# Side-chain replacements in a minibinder against cobyric acid synthase

The target was the GATase cobBQ-type domain of cobyric acid synthase from Chlorobaculum tepidum.

Target sequence: KIGVAAIYFPHISNFTDLAPLERDPSVELHYLHRPKSLDGYKALILPGSKNVRGDLAWLETMGWRDEIEKFRKRGGIIVGLCGGYQMLGASIADPYGVEGAPGASAGLAMLPVETVLEREKALCNSVGKIAGTPFFVSGYEIHMGRTALEPGASPLLEVTERNGVATDDFDGAKSADGQVTGTYFHGFFDRPEV

Starting minibinder, 66 residues: SISVDDLEPIEISGSELPTALILFGLGMMGFIDKEELKELLKKNFSKNSPDDFDKFADQLFKDKNQ

This is the structural model for those sequences.
């Protein structure tokens, strides 16, 4: 079985993003509420968060950074989703105070991106191709801010359609070696199904 | 991205994206070999043709060796 850890942020959101992993008999998914050694895991997920800068501060205070850095250095797979994607970047700025007091936070700096939080969230039904693969992803994007790639950085998805309209844009980021990835894409299954 | 343009599109949902990224990463980082990747892709994305995954896995491992 493939051990996958997901960090259980105090303001964690979008649990349904991980449902396919929970159902996969080849995967053992564990939600971790406090730092521990990640030696038993091959992949780490930073899920969404309703308070990204607050959960990032919590991650630092609890001692998660050291464990994540050790995991990164030994080749562990790291995936950031939505707020988790923002945390993997170099910085998160909140000039409008949408999550609290205005300010900025240093991220984990594992992806070459910078995020500015914005007051308005945009929801798009989108299609994107995972860059360098034949995989096309249909879902929706929730834009809780703008994430800019640093020069020379690699996007994760080539967005070809938004709200039924052809487009030529990007979402997400990946590290040069593909070890760390991040995205704003969600599945339609975030809607209540029960 | 070279030669992947010759492959048929493989459609997945946004909820399947984290699974796909983990599987691709495991292959790229050497935690699983090509045959293991093919098997995992077929298990996780069973609504697609198995041949599509064989071609993709072959290309992924060719690219990482470049």
């Amino acid at each position: 079985k493939i051990g996958v850890a997901a960090i259980y942020f105090p303001h964690i959101s979008n649990f349904t993003d991980l449902a396919p992993l929970e159902r996969d008999p080849s995967v053992e998914l564990h939600y971790l509420h406090r730092p521990k050694s990640l030696d038993g895991y091959k992949a780490l997920i930073l899920p969404g968060s309703k308070n990204v800068r607050g959960d990032l501060a919590w991650l630092e205070t609890m001692g998660w950074r050291d464990e994540i850095e050790k995991f990164r250095k030994r080749g562990g797979i790291i995936v950031g989703l939505c707020g988790g994607y923002q945390m993997l970047g170099a910085s998160i700025a909140d000039p409008y105070g949408v999550e609290g007091a205005p300010g900025a936070s240093a991220g984990l700096a594992m992806l070459p991106v910078e995020t500015v939080l914005e007051r308005e969230k945009a929801l798009c039904n989108s299609v994107g191709k995972i860059a360098g693969t034949p995989f096309f992803v249909s879902g929706y994007e929730i834009h809780m801010g703008r994430t800019a790639l640093e020069p020379g950085a690699s996007p994760l998805l080539e967005v070809t359609e938004r709200n039924g309209v052809a487009t030529d844009d990007f979402d997400g980021a990946k590290s040069a070696d593909g070890q760390v990835t991040g995205t704003y894409f969600h599945g339609f299954f975030d809607r209540p199904e029960v | 991205s070279i030669s992947v343009d010759d492959l048929e599109p493989i459609e997945i949902s946004g909820s399947e994206l984290p699974t796909a990224l983990i599987l691709f990463g495991l292959g790229m980082m050497g935690f699983i070999d090509k045959e293991e990747l093919k098997e995992l892709l077929k298990k996780n994305f069973s609504k697609n043709s198995p041949d599509d995954f064989d071609k993709f896995a072959d290309q992924l491992f060719k690219d990482k060796n470049q």

In the starting model, the binder's strand paired through backbone hydrogen bonds with target Pro134, Phe136 and Ser138. Its first helix lay across a hydrophobic surface that included target Val79, Leu81, Ile130 and Leu156, while its second reached the polar target loop from Asp24 to Ser26. Several nonpolar binder side chains surrounded target Phe135.

All structures and outcomes here were computed, and none was measured. Each variant was built on, and compared with, the best design so far, called the working design.

## Ile10→Phe

Binder Ile10 paired with the target backbone and rested against target Pro134 and Phe135. With Phe there, the binder was predicted to bind equally well. The ring touched the same neighbours and the pairing survived, so the extra bulk apparently added little. Ile10 stayed.

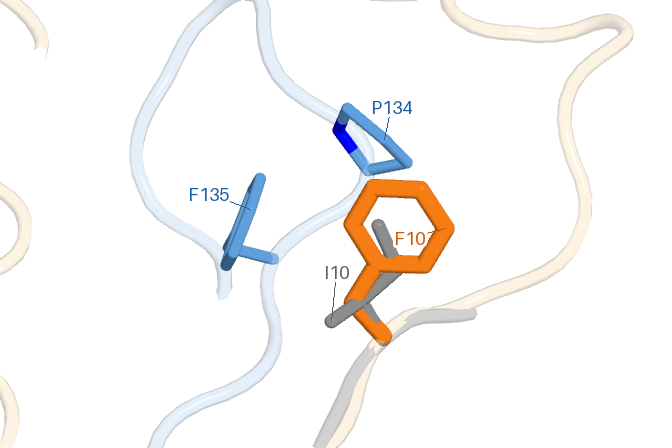
Ile10→Phe beside target Pro134 and Phe135, with the old side chain gray, the new one orange and target residues blue. Dashes in these pictures mark polar contacts in a single prediction; only those that persist from model to model count as bonds in the text.

## Met29→Gln

Binder Met29, late in the first helix, touched target Gly75, Ile77 and Gln179. For this variant, predicted affinity improved slightly, and it became the working design. Gln kept contact with target Gly75 and Ile77. An amide may suit this partly polar edge, although no new hydrogen bond appeared.

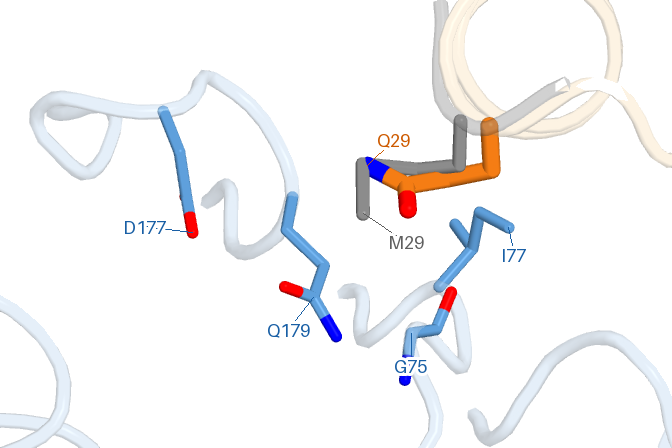
Met29→Gln with target Gly75, Ile77, Asp177 and Gln179.

## Phe24→Ile + Asp63→Glu

Binder Phe24, in the first helix, lay against target Ile130 and Phe135, while third-helix Asp63 made no lasting contact. The variant was a stronger predicted binder, and both replacements were carried forward. Ile24 still met target Phe135, binder Leu21 now reached target Ile130, and Glu63 remained uninvolved. The smaller side chain may have eased crowding, but neither replacement was tested alone.

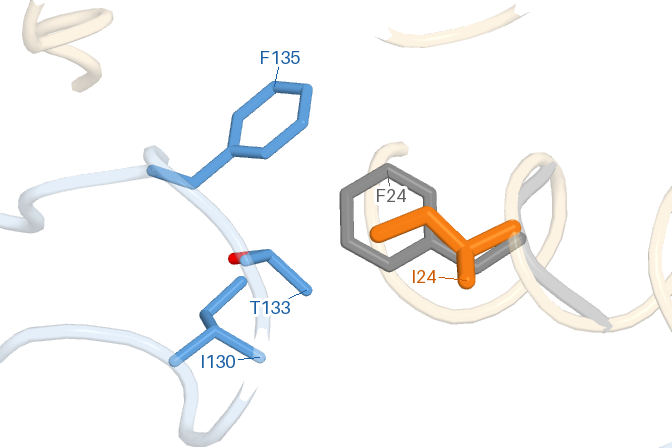
Phe24→Ile with target Ile130, Thr133 and Phe135.

## Ser15→Phe + Ile22→Leu + Lys43→His

In the binder's first helix, Ser15 grazed the target around Asp17 and Pro20, and Ile22 touched target Leu21, Ala43 and Ile45. Second-helix Lys43 hydrogen-bonded to target Ser26. With all three replaced, the binder was expected to bind about as well, and none was kept.

Phe15 spread over a patch including target Pro20 and Phe188. Leu22 traded target Ala43 and Ile45 for Val4, and His43 lost the hydrogen bond. Gains and losses may have cancelled.

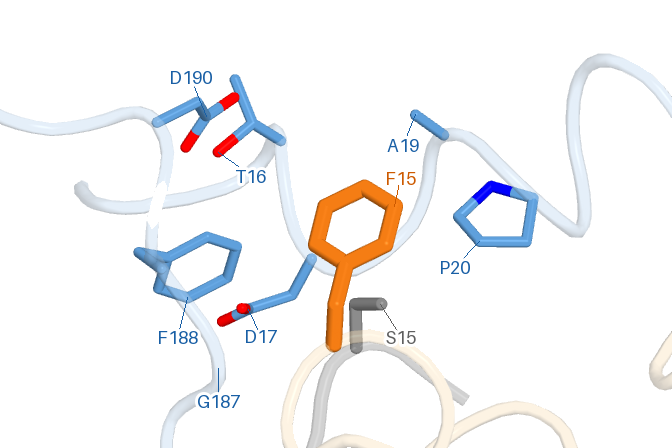
Ser15→Phe with target Thr16, Asp17, Pro20 and Phe188.

## Pro9→Val

Binder Pro9, just before the strand, leaned on target Phe136. Predicted affinity declined slightly, so Pro9 stayed. Val touched the same ring, suggesting that proline's value lay in restraining the backbone.

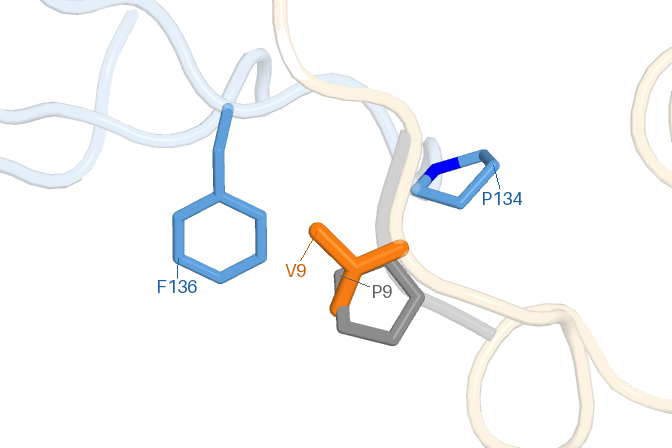
Pro9→Val with target Pro134 and Phe136.

## Ser15→Asp + Phe31→Tyr

Binder Ser15 only brushed the target, while loop residue Phe31 rested on target Lys42 and Gly75. The variant was modelled as an equally effective binder and was set aside. Asp15 met target Pro20, and Tyr31 hydrogen-bonded to the backbone of target Arg74 and Gly75. Such bonds may merely replace those made with water.

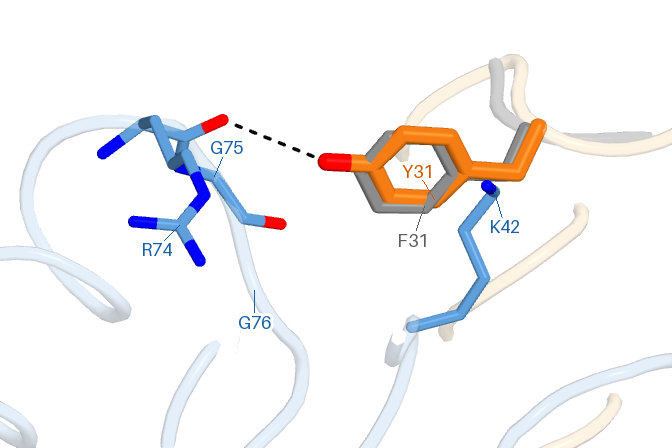
Phe31→Tyr with target Lys42, Arg74, Gly75 and Gly76.

## Lys43→Val

Binder Lys43 touched target Pro25 and hydrogen-bonded to target Ser26. With Val in its place, the binder was predicted to bind equally well. The short side chain lost the bond and scarcely reached target Pro25, suggesting that lysine's contacts contributed little. The working design was unchanged.

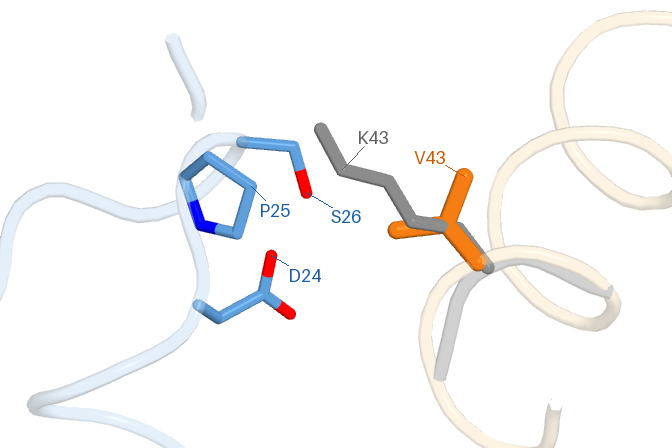
Lys43→Val with target Asp24, Pro25 and Ser26.

## Ile10→Phe + Gly14→Thr

Binder Ile10 lay against target Pro134 and Phe135, and Gly14, opening the first helix, shared a backbone hydrogen bond with target Ser138. Computed affinity declined, and the pair was dropped.

Phe10 kept the old contacts, while Thr14 pressed against target Val137, Gly139 and Phe185 and bonded to the backbone of target His186 and Gly187. Since Phe10 alone had been neutral earlier, Thr14 was the likelier cause. Its branched side chain may have crowded a spot suited to glycine.

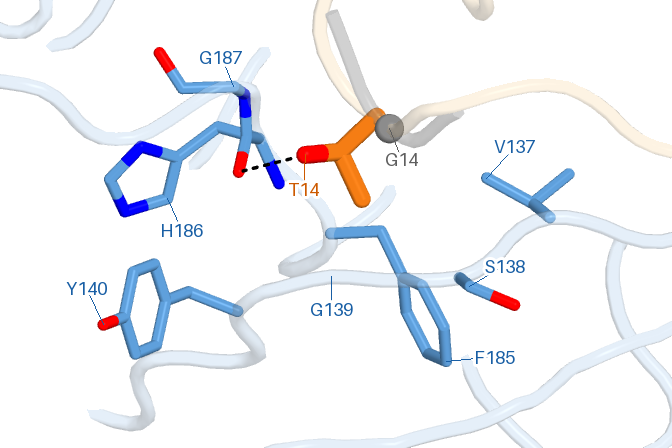
Gly14→Thr with target Val137, Ser138, Gly139, Phe185, His186 and Gly187.

## Leu17→Tyr

Binder Leu17, in the first helix, sat among target Ile130, Val137, Thr183 and Phe185. The variant was a weaker predicted binder, so Leu17 stayed. Tyr additionally reached target Leu157 and hydrogen-bonded to target Thr183. Fitting a larger, polar-tipped ring into this mostly hydrophobic pocket probably cost more than the bond returned.

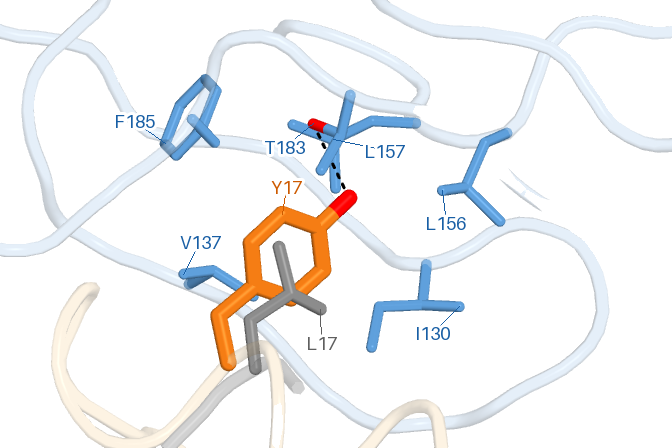
Leu17→Tyr with target Ile130, Val137, Leu157, Thr183 and Phe185.

## Thr19→Met + Phe56→Tyr

Binder Thr19, in the first helix, touched target Leu21, and third-helix Phe56 covered target Thr133, Pro134 and Phe135. With both replaced, the binder was predicted to bind worse, and neither was kept. Met19 extended to target Val27, while Tyr56 lost target Thr133. Either the longer chain or the added hydroxyl could have disturbed the fit.

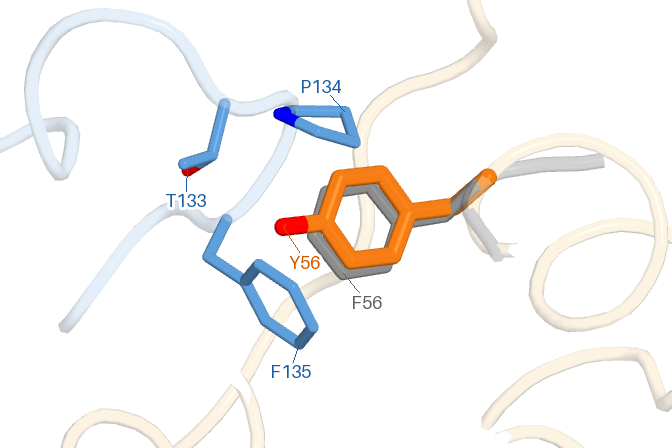
Phe56→Tyr with target Thr133, Pro134 and Phe135.

## Ser13→Phe

Binder Ser13, in the strand, made only glancing contact with target Val137 and Ser138. Predicted affinity held steady, and Ser13 remained. The ring reached target Phe188, a contact perhaps too peripheral to matter.

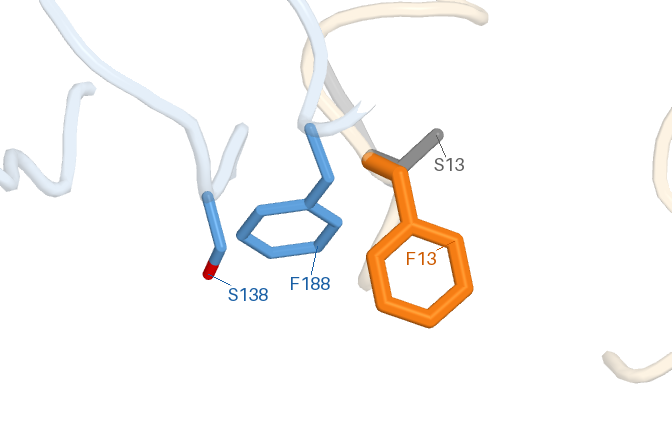
Ser13→Phe with target Ser138 and Phe188.

## Pro9→Trp + Leu21→Glu

Binder Pro9 touched target Phe136, and binder Leu21, in the first helix, nestled among target Val79, Ile130 and Leu156. The variant was a far weaker predicted binder and was discarded. Trp9 still met target Phe136, while Glu21 lost target Val79. Burying a carboxylate among hydrophobic side chains was probably costly, though losing the proline may also have contributed.

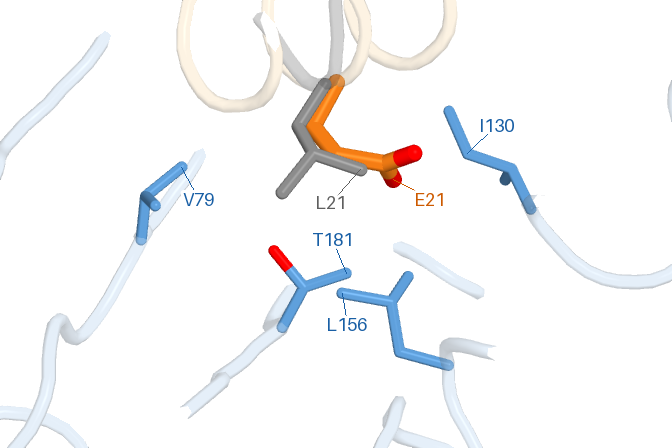
Leu21→Glu with target Val79, Ile130, Leu156 and Thr181.

## Val4→Met

Binder Val4, in the N-terminal loop, touched target Gly132 and Thr133. With Met there, the binder was predicted to bind better, and this became the working design. Met4 contacted only target Gly132 in this model, so the contacts did not explain the gain.

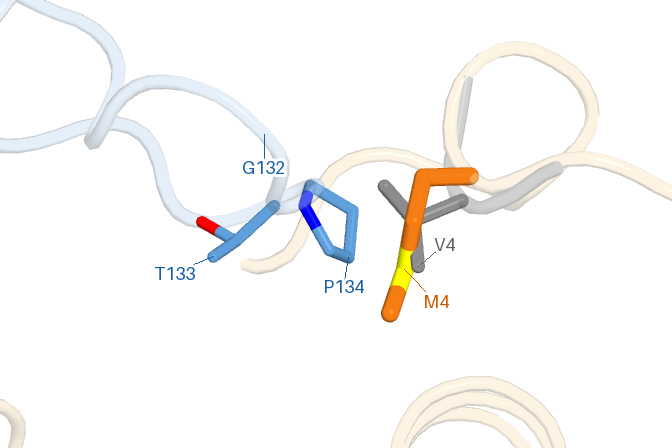
Val4→Met with target Gly132, Thr133 and Pro134.

## Ser15→Asp + Gln29→Asn

Binder Ser15 skimmed the target near Pro20, and binder Gln29 touched target Ile77. Computed affinity held steady, and neither replacement was retained. Asp15 met target Pro20 and Phe188. The shorter Asn29 gave up target Ile77 for a hydrogen bond to the backbone of target Gly75, possibly an even exchange.

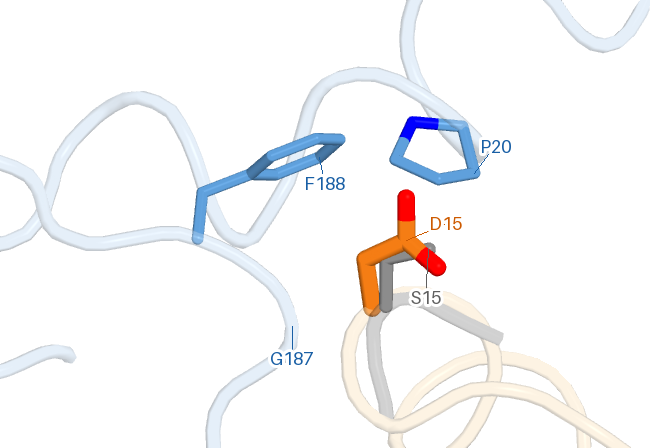
Ser15→Asp with target Pro20, Gly187 and Phe188.

## Asp5→Glu + Ile10→Phe

Binder Asp5, in the N-terminal loop, formed a salt bridge with target Lys129, while Ile10 lay on target Pro134 and Phe135. The variant was modelled as a weaker binder and was dropped. Phe10 again preserved the strand contacts, but Glu5 had no stable partner. The lost bridge was the likelier cause, suggesting that side-chain length mattered as well as charge.

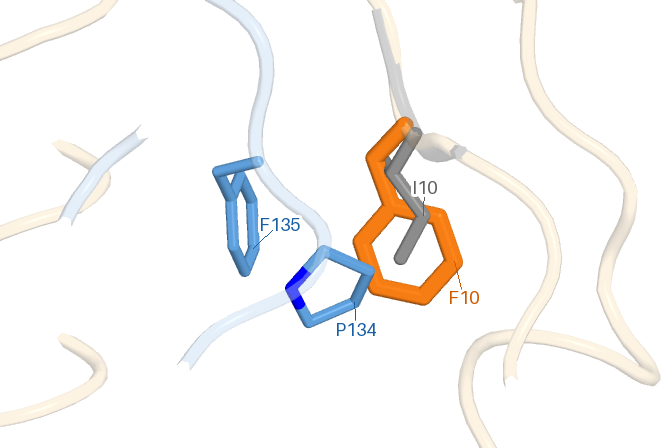
Ile10→Phe with target Pro134 and Phe135.

## Ser15→Asp + Lys43→Arg + Phe53→Leu

Binder Ser15 lightly touched the target near Asp17, Lys43 now only grazed target Ser26, and third-helix Phe53 met target Phe135. With all three replaced, the binder was predicted to bind better, and all were kept.

Arg43 formed a salt bridge with target Asp24, lay against target Pro25 and hydrogen-bonded to target Ser26. Asp15 touched target Asp17, and Leu53 left the interface. Arginine's broad, charged tip offered a plausible explanation, but no variant isolated it.

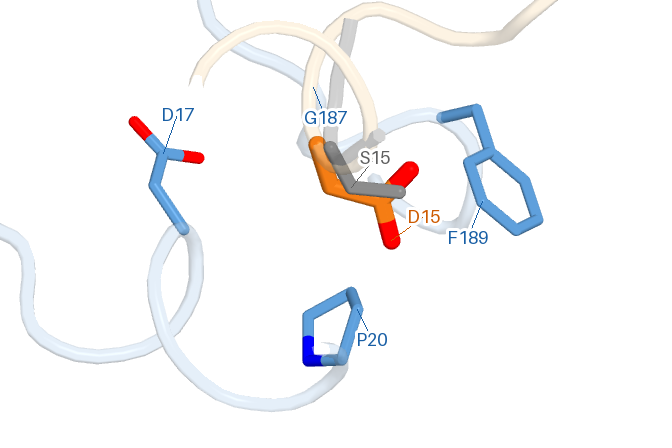
Ser15→Asp with target Asp17, Pro20, Gly187 and Phe189.

## The resulting design

The best design carried Val4→Met + Ser15→Asp + Phe24→Ile + Met29→Gln + Lys43→Arg + Phe53→Leu + Asp63→Glu and was predicted to bind far better than the start.

Final sequence: SISMDDLEPIEISGDELPTALILIGLGMQGFIDKEELKELLKRNFSKNSPDDLDKFADQLFKEKNQ

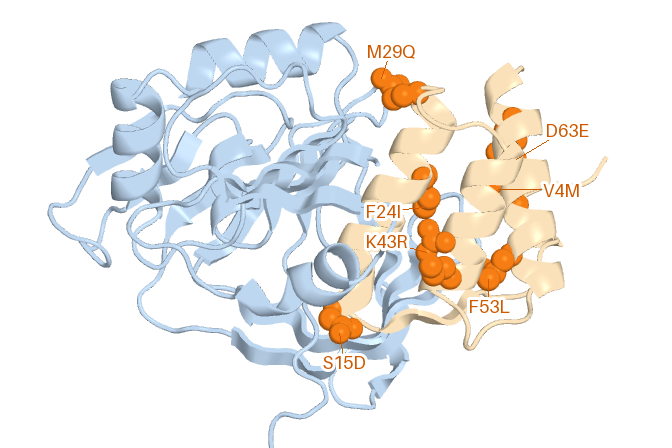
The final complex, with the target pale blue, the binder pale orange and side chains that differ from the start as orange spheres.

## What this target wants from a binder

The predictions favored backbone pairing through binder Ile10, Ile12 and Gly14, beside a hydrophobic helix face with leucine at binder positions 17 and 21. Nonpolar binder residues, including Ile24, Phe45 and Phe56, enclosed target Phe135.

At the binder's edges, they favored Met4, Asp5 facing target Lys129 and, slightly, Gln29. Arg43 facing target Asp24 was favored as part of a combination, as was Ile24.

The predictions argued against tyrosine at binder position 17 and, mildly, valine at 9. Combined variants also cautioned against a charge at 21, a branched side chain at 14, a longer acid at 5, and Met19 together with Tyr56. Extra aromatic bulk at 10 or 13 brought no predicted gain, and added hydrogen bonds did not reliably help.